A phenylalanine near the end of a helix, the first of an adjacent pair, marked the site on this target, a response regulatory domain-containing protein from Cohaesibacter. The binder was a 121-residue nanobody. All structures and binding outcomes here were computed, and nothing was measured.

Target sequence: MTTIEPNFLIVESWYVVALELQYHVERFFGGRCRIVSSNDLDAVLLGEGAFACIICDTGPVQDLPDDFLRAIQVSKIPLVFTTSCDTFLMGVPGFETVPVLGKPYQVHDLVKAITMVMRASSVPPDSSAQQ

Starting nanobody: QVQLQESGGGLVQAGGSLRLSCAASRSISNLLLMNWYRQPPGMQRELVATIVNSGLTIYADSVKGRFTISRDRARNTVYLQMNSLKPEDTGVYYCNAQSGATARSGGRSYWGQGTQVTVSS

Predicted complex (target, then binder):
């Protein structure tokens, strides 16, 4: 049997919501999603750039595990937050440049946010070094 | 690894059209998204258009209705059709691609060398 490793990490404890999110991500970008509950988060998941993007629910409290948040920052894996909490709609403390999608969000807004964070934002290389 | 090469740039009068091409060295069917950026003289690079793996297209407001991104999977090529060109569309246009990360390889961003577009008044 052939297995395909996940390209996206979904952190969402409400499994029905996570499956819907998985459907949209795989539909628009291809690849695969790995779904994890916030209760099962471990910084080991983020080894060596395992994911093209993380879509992470903030949860009802603002405290995702500190070691996980530090691992995200070190990894520089593109990140989008989702939230049901009004206070996070203007930004998650410590992650002010990361887009936040208030639930319920439109599918087009989800696709745009993921696309935005995955884009490279660098000066083009001279010639050979970065092609 | 994906190598990208743009072509089709040039000098054109305002109101004219150009079609840019971005040829990829391998199949584009596995890429998560392809983008066109531009860098106007003396300014920062800005996004112009995106096509995601599904074929959904996204445009900057400044080019909506005038520019069309498209792709030809058989030729591994992405296009930018630019109509009703204005002097402010002048700049170097860059093709960009994003691949997906797997368990053993991180996602990667690839850039072309750029092609100059100059729109004269």

Numbering runs sequentially along each chain, without an antibody scheme. At the start, the binder's CDR2 lay against target Phe28 and Phe29, with backbone hydrogen bonds to Phe28. In CDR1, Leu32 rested on target Phe8 and Phe29, and Leu33 on Phe29, Thr115 and Met118. Each step made one edit to the parent, the best design up to that point.

## Step 1: S54G

My guess from the prediction was that S54G strengthened binding. Ser54 in CDR2 had both packed against target Phe28 and shared a backbone hydrogen bond with it. Glycine kept only the bond, and framework Tyr37 lost contact with target Arg119. Glycine tolerates backbone angles that strain other residues, so the loop may have made that bond more easily. The edit was carried forward.

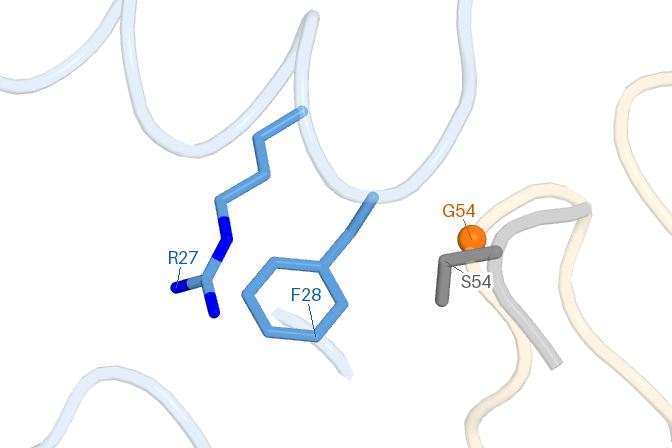
S54G near target Arg27 and Phe28, with the old side chain gray, the new one orange and target residues blue. Throughout, dashed lines are the polar contacts of just the one model drawn; the discussion ignores those that don't recur across predictions.

## Step 2: R108Y

The computed verdict on R108Y was detrimental. Neither arginine nor tyrosine at this CDR3 position held a steady contact with the target. The binder's pose shifted, but the contacts did not explain the loss. Arg108 stayed.

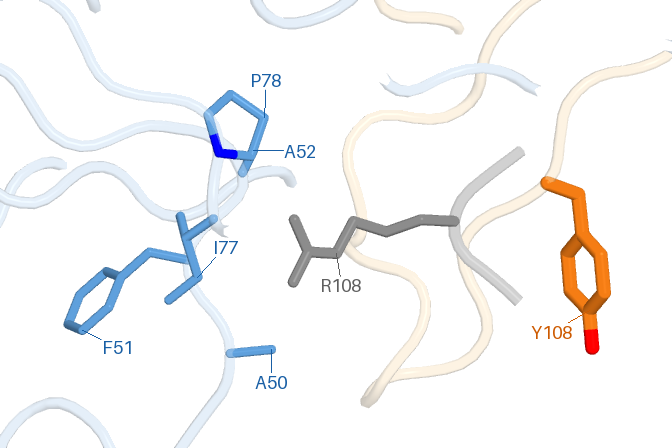
R108Y with target Phe51, Ile77 and Pro78.

## Step 3: S109R

I read S109R as probably making no real difference to predicted affinity. Ser109 in CDR3 had hydrogen-bonded to target Ser122, whereas arginine only grazed Met118. As the pose moved, binder Val52 traded target Phe28 for Thr115, and binder Gln98 lost its bond to the Met118 backbone. The rearrangement brought no net benefit, and the parent stood.

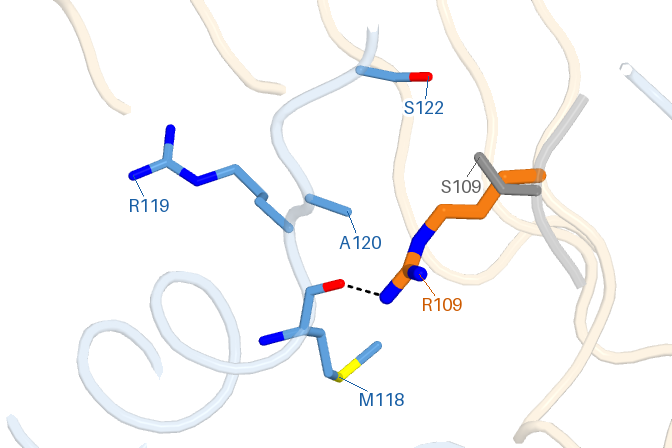
S109R beside target Met118, Arg119 and Ser122.

## Step 4: G107V

With G107V, modelled binding improved over the parent. Gly107 in CDR3 had made no lasting contact. Valine packed against target Gly49, Phe51 and Ala52 and formed a backbone hydrogen bond with Gly49. A small branched side chain plausibly suited this nonpolar target loop and may also have stiffened CDR3. The edit was kept.

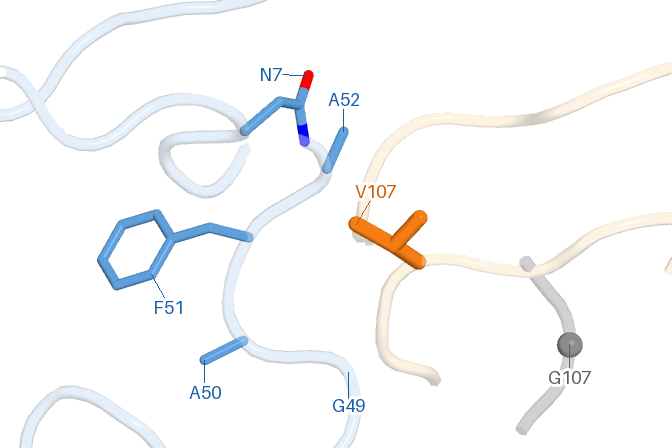
G107V at target Gly49, Phe51 and Ala52, with the old binder laid onto the new pose.

## Step 5: L33Y

The binder received L33Y, and the predicted outcome was a steep decline. Leu33 in CDR1 had sat on target Thr115 and Met118. Tyrosine left Thr115, reached Arg119 and hydrogen-bonded to the Met118 backbone. Binder Asn53 gained a bond to the backbone of target Phe29, while Val107 lost its bond to target Gly49. The new bonds evidently did not compensate, perhaps because the ring was too large for leucine's place against the helix. Leu33 was retained.

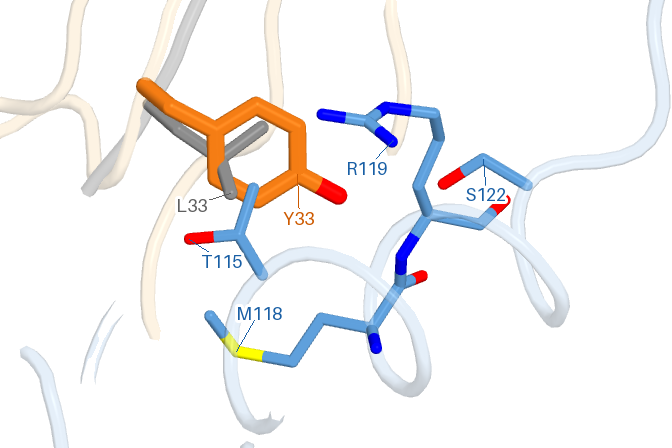
L33Y against target Thr115, Met118 and Arg119.

## Step 6: L32T

The models suggested that L32T greatly weakened binding. In this parent, Leu32 in CDR1 packed on target Asn7, Phe8 and Met118; threonine touched Phe29 and Met118 instead. The pose shifted, and although binder Val52 gained target Val111, Leu33 lost Met118 and Val107 lost both Phe51 and its bond to Gly49. A shorter, polar side chain probably filled this hydrophobic patch poorly. The edit was dropped.

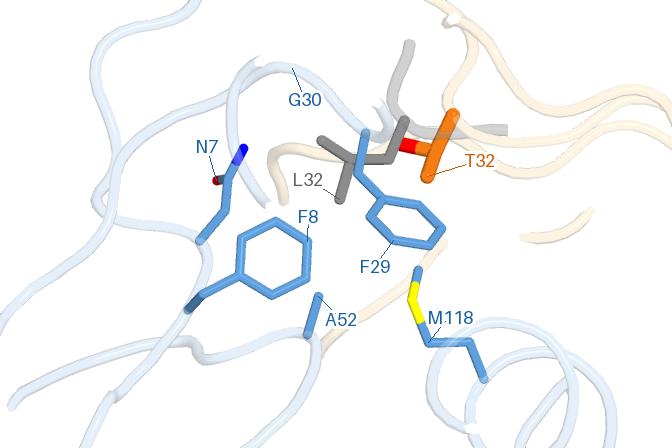
L32T among target Asn7, Phe8, Phe29 and Met118.

## Step 7: L32I

L32I was judged detrimental in the prediction, though less so than threonine. Isoleucine kept target Met118 but lost Asn7 and Phe8. Since it matches leucine in size and is similarly nonpolar, shape was the likely issue: both replacements branch next to the backbone, and neither reached Phe8. Leu32 remained.

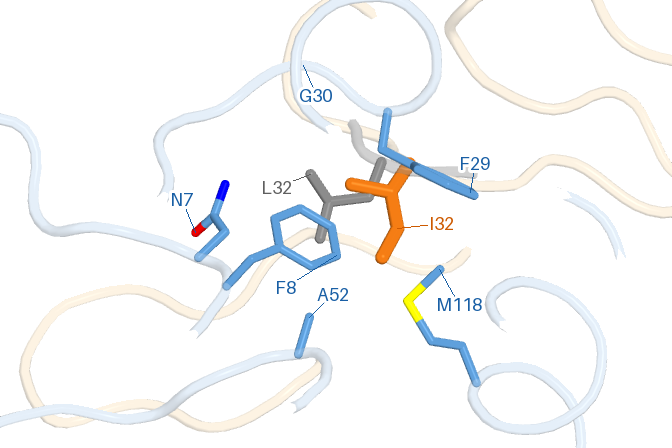
L32I with target Asn7, Phe8 and Met118.

## Step 8: G100A

My reading of G100A was a probable gain in computed affinity. Gly100 in CDR3 had only brushed target Asn7, and alanine had no steady partner, but the pose changed. Binder Ser105 gained a hydrogen bond to the backbone of target Gly49 and packing on Ala50, and Val52 gained target Val111. Val107 gave up Phe51 and its own bond to Gly49. Alanine may have acted indirectly, by restricting the shapes CDR3 could take. This variant became the parent.

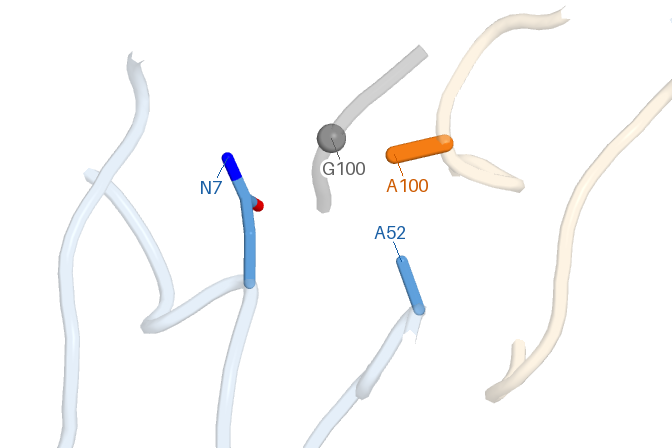
G100A near target Asn7 and Ala52.

## Step 9: N30S

Under N30S, predicted binding held steady. Neither residue at this CDR1 position engaged the target consistently, which fitted an indifferent exchange of small polar side chains. The edit was not adopted.

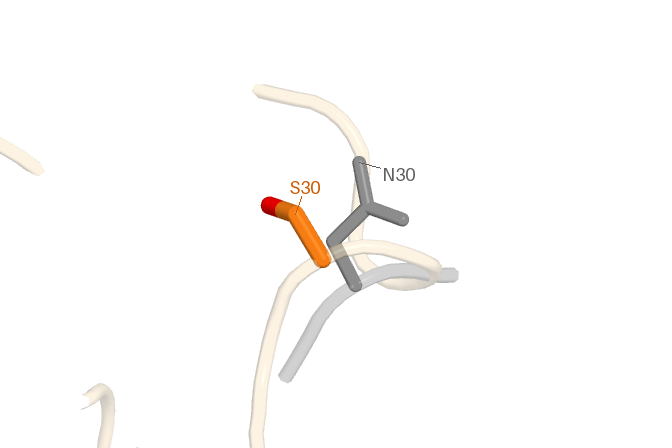
N30S, with no target residue close enough to be drawn.

## Step 10: S105T

The change S105T brought a decline in modelled binding. Ser105 in CDR3 had hydrogen-bonded to the backbone of target Gly49 and Phe51 while packing on Ala50, Phe51 and Ile77. Threonine retained only the Ile77 contact. It still offered a hydroxyl, so its extra methyl probably prevented a close approach to the target loop. Serine was kept.

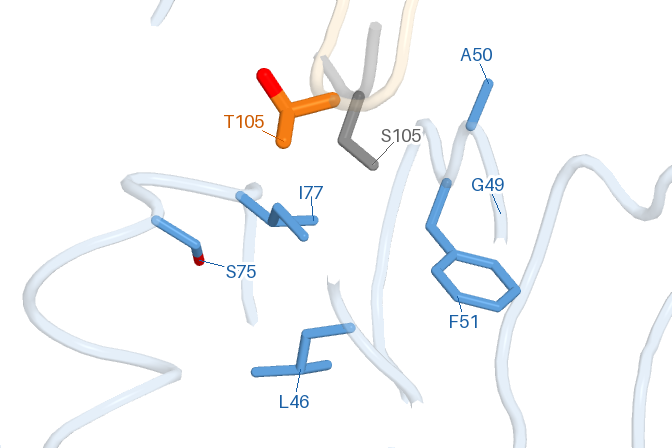
S105T beside target Gly49, Ala50, Phe51 and Ile77.

## Step 11: S105L

From the prediction, I expected S105L to weaken binding sharply. Leucine held none of serine's contacts. The pose shifted, binder Gly106 lost its backbone bond to target Phe51, and Val107 left target Met118. Binder Trp111 picked up packing and a hydrogen bond at target Val123, apparently a poor exchange. Together with threonine, this suggested that the position needed a very small, polar side chain. The parent was unchanged.

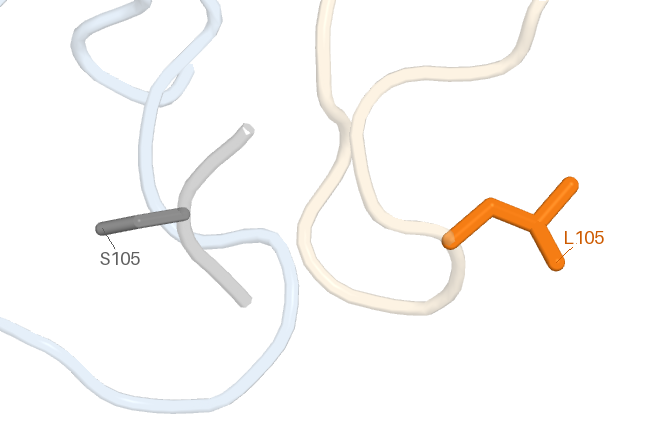
S105L, with the old binder laid onto the new pose and no target residue near enough to be drawn.

## Step 12: Y110W

The Y110W variant came out as detrimental in the models. Neither Tyr110 in CDR3 nor the larger tryptophan had a stable target contact, so the contacts left the loss unexplained. The edit was discarded.

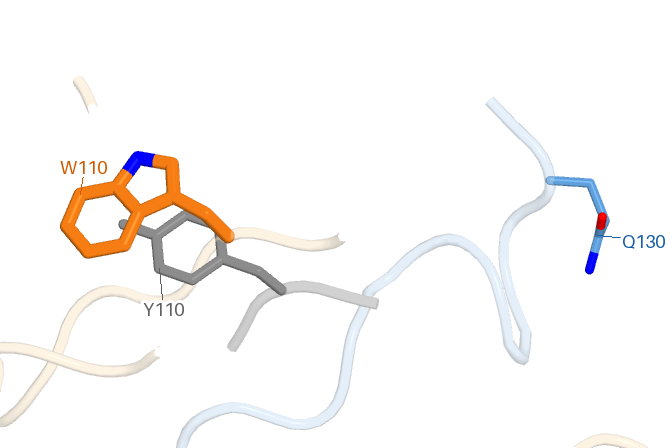
Y110W with target Gln130.

## Step 13: I58R

I took I58R to be a large loss in predicted affinity. Ile58 in CDR2 had packed on target Lys112 and Thr115. The arginine variant could not be placed on the target with confidence, so its contacts were unknown. A positive charge near Lys112 and Arg119 may have been repelled, in addition to losing compact nonpolar packing. Ile58 stayed.

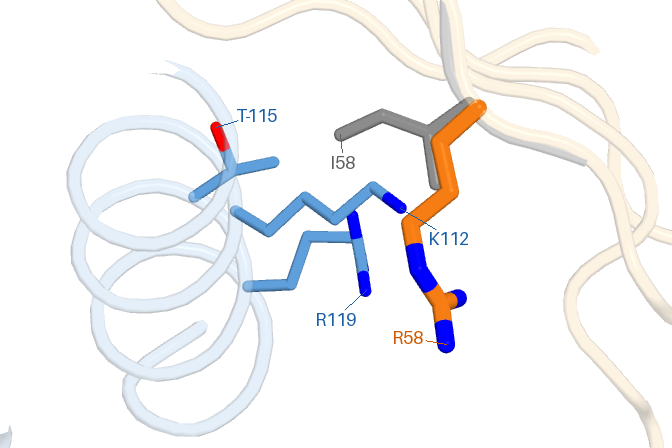
I58R near target Lys112, Thr115 and Arg119, with the variant laid onto the earlier design's pose.

## Step 14: Y110F

With Y110F, computed binding stayed about level with the parent. Phenylalanine, like tyrosine, made no steady target contact. The hydroxyl therefore seemed dispensable, even though a larger ring had been unfavorable. Tyr110 was left in place.

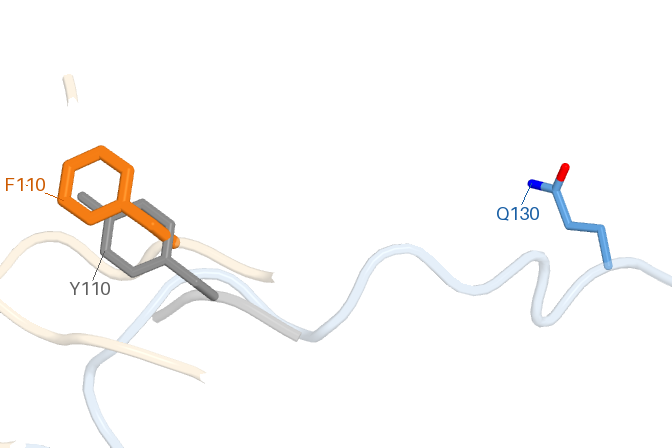
Y110F with target Gln130.

## Step 15: R108Q

The binder was given R108Q, and the predicted outcome was essentially no change. Glutamine found no regular partner on the target, just as arginine had not, so removing the charge alone seemed to offer little. The edit was not carried forward.

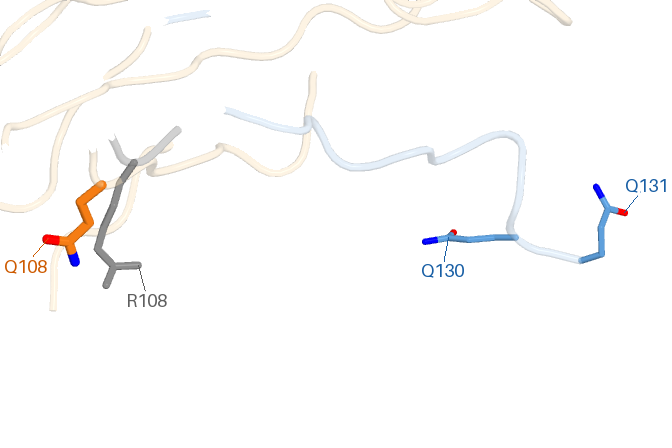
R108Q near target Gln130 and Gln131.

## Step 16: R108I

My guess from the models was that R108I strengthened binding. Isoleucine also made no steady target contact, and the only other change was that binder Trp111 lost target Pro125. The contacts did not account for the gain. An effect on CDR3 shape could fit the differing results for isoleucine, glutamine and, on an earlier parent, tyrosine, but that remained conjecture. The edit was kept.

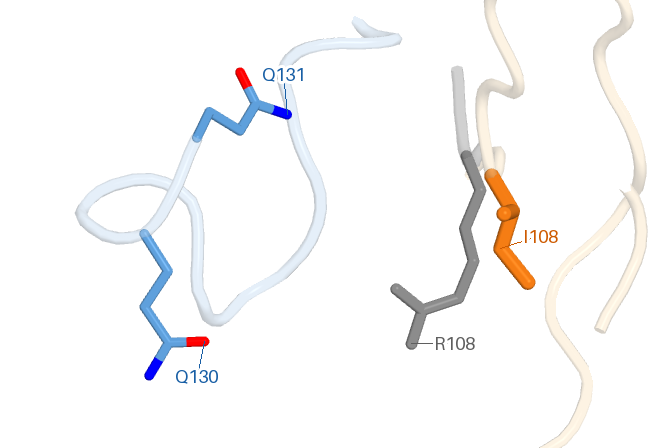
R108I near target Gln130 and Gln131.

## What the predictions favored

The best design carried S54G/G100A/G107V/R108I. It was predicted to bind far better than the start, with a confidently modelled interface.

Final sequence: QVQLQESGGGLVQAGGSLRLSCAASRSISNLLLMNWYRQPPGMQRELVATIVNGGLTIYADSVKGRFTISRDRARNTVYLQMNSLKPEDTGVYYCNAQSAATARSGVISYWGQGTQVTVSS

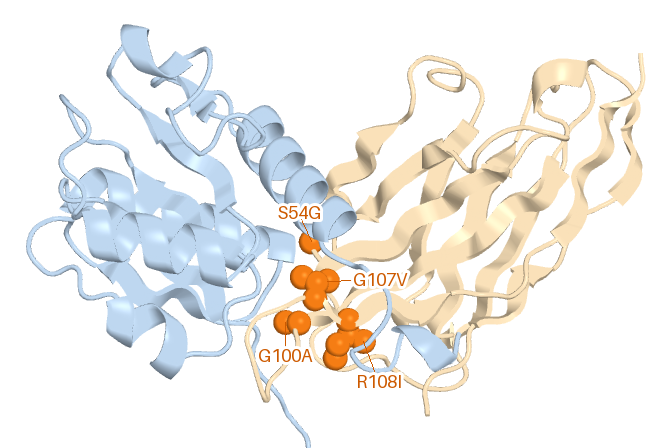
The final complex, with the target pale blue, the binder pale orange and the side chains that differ from the start as orange spheres.

The predictions favored aliphatic side chains on the target's helices and neighboring strand. Binder Leu32 covered Phe8, Phe29 and Met118, Leu33 sat on Thr115, and Ile58 lay on Lys112 and Thr115. Binder Val52 and Leu56, never varied, packed on Phe28 and Val111. Beside them, Asn53 and Gly54 bonded to the Phe28 backbone, with glycine preferred over serine at 54.

At the target's Gly49–Ala52 loop, the models favored close backbone contact. Binder Ser105 bonded to Gly49 and Phe51, Gly106 also bonded to Phe51, and Val107 packed on Ala52, Met118 and Ser122. Ala100 and Ile108 appeared to help without steady contacts of their own.

The predictions argued against branching next to the backbone at binder position 32, tyrosine at 33 or 108, arginine at 58, anything bulkier than serine at 105, and tryptophan at 110.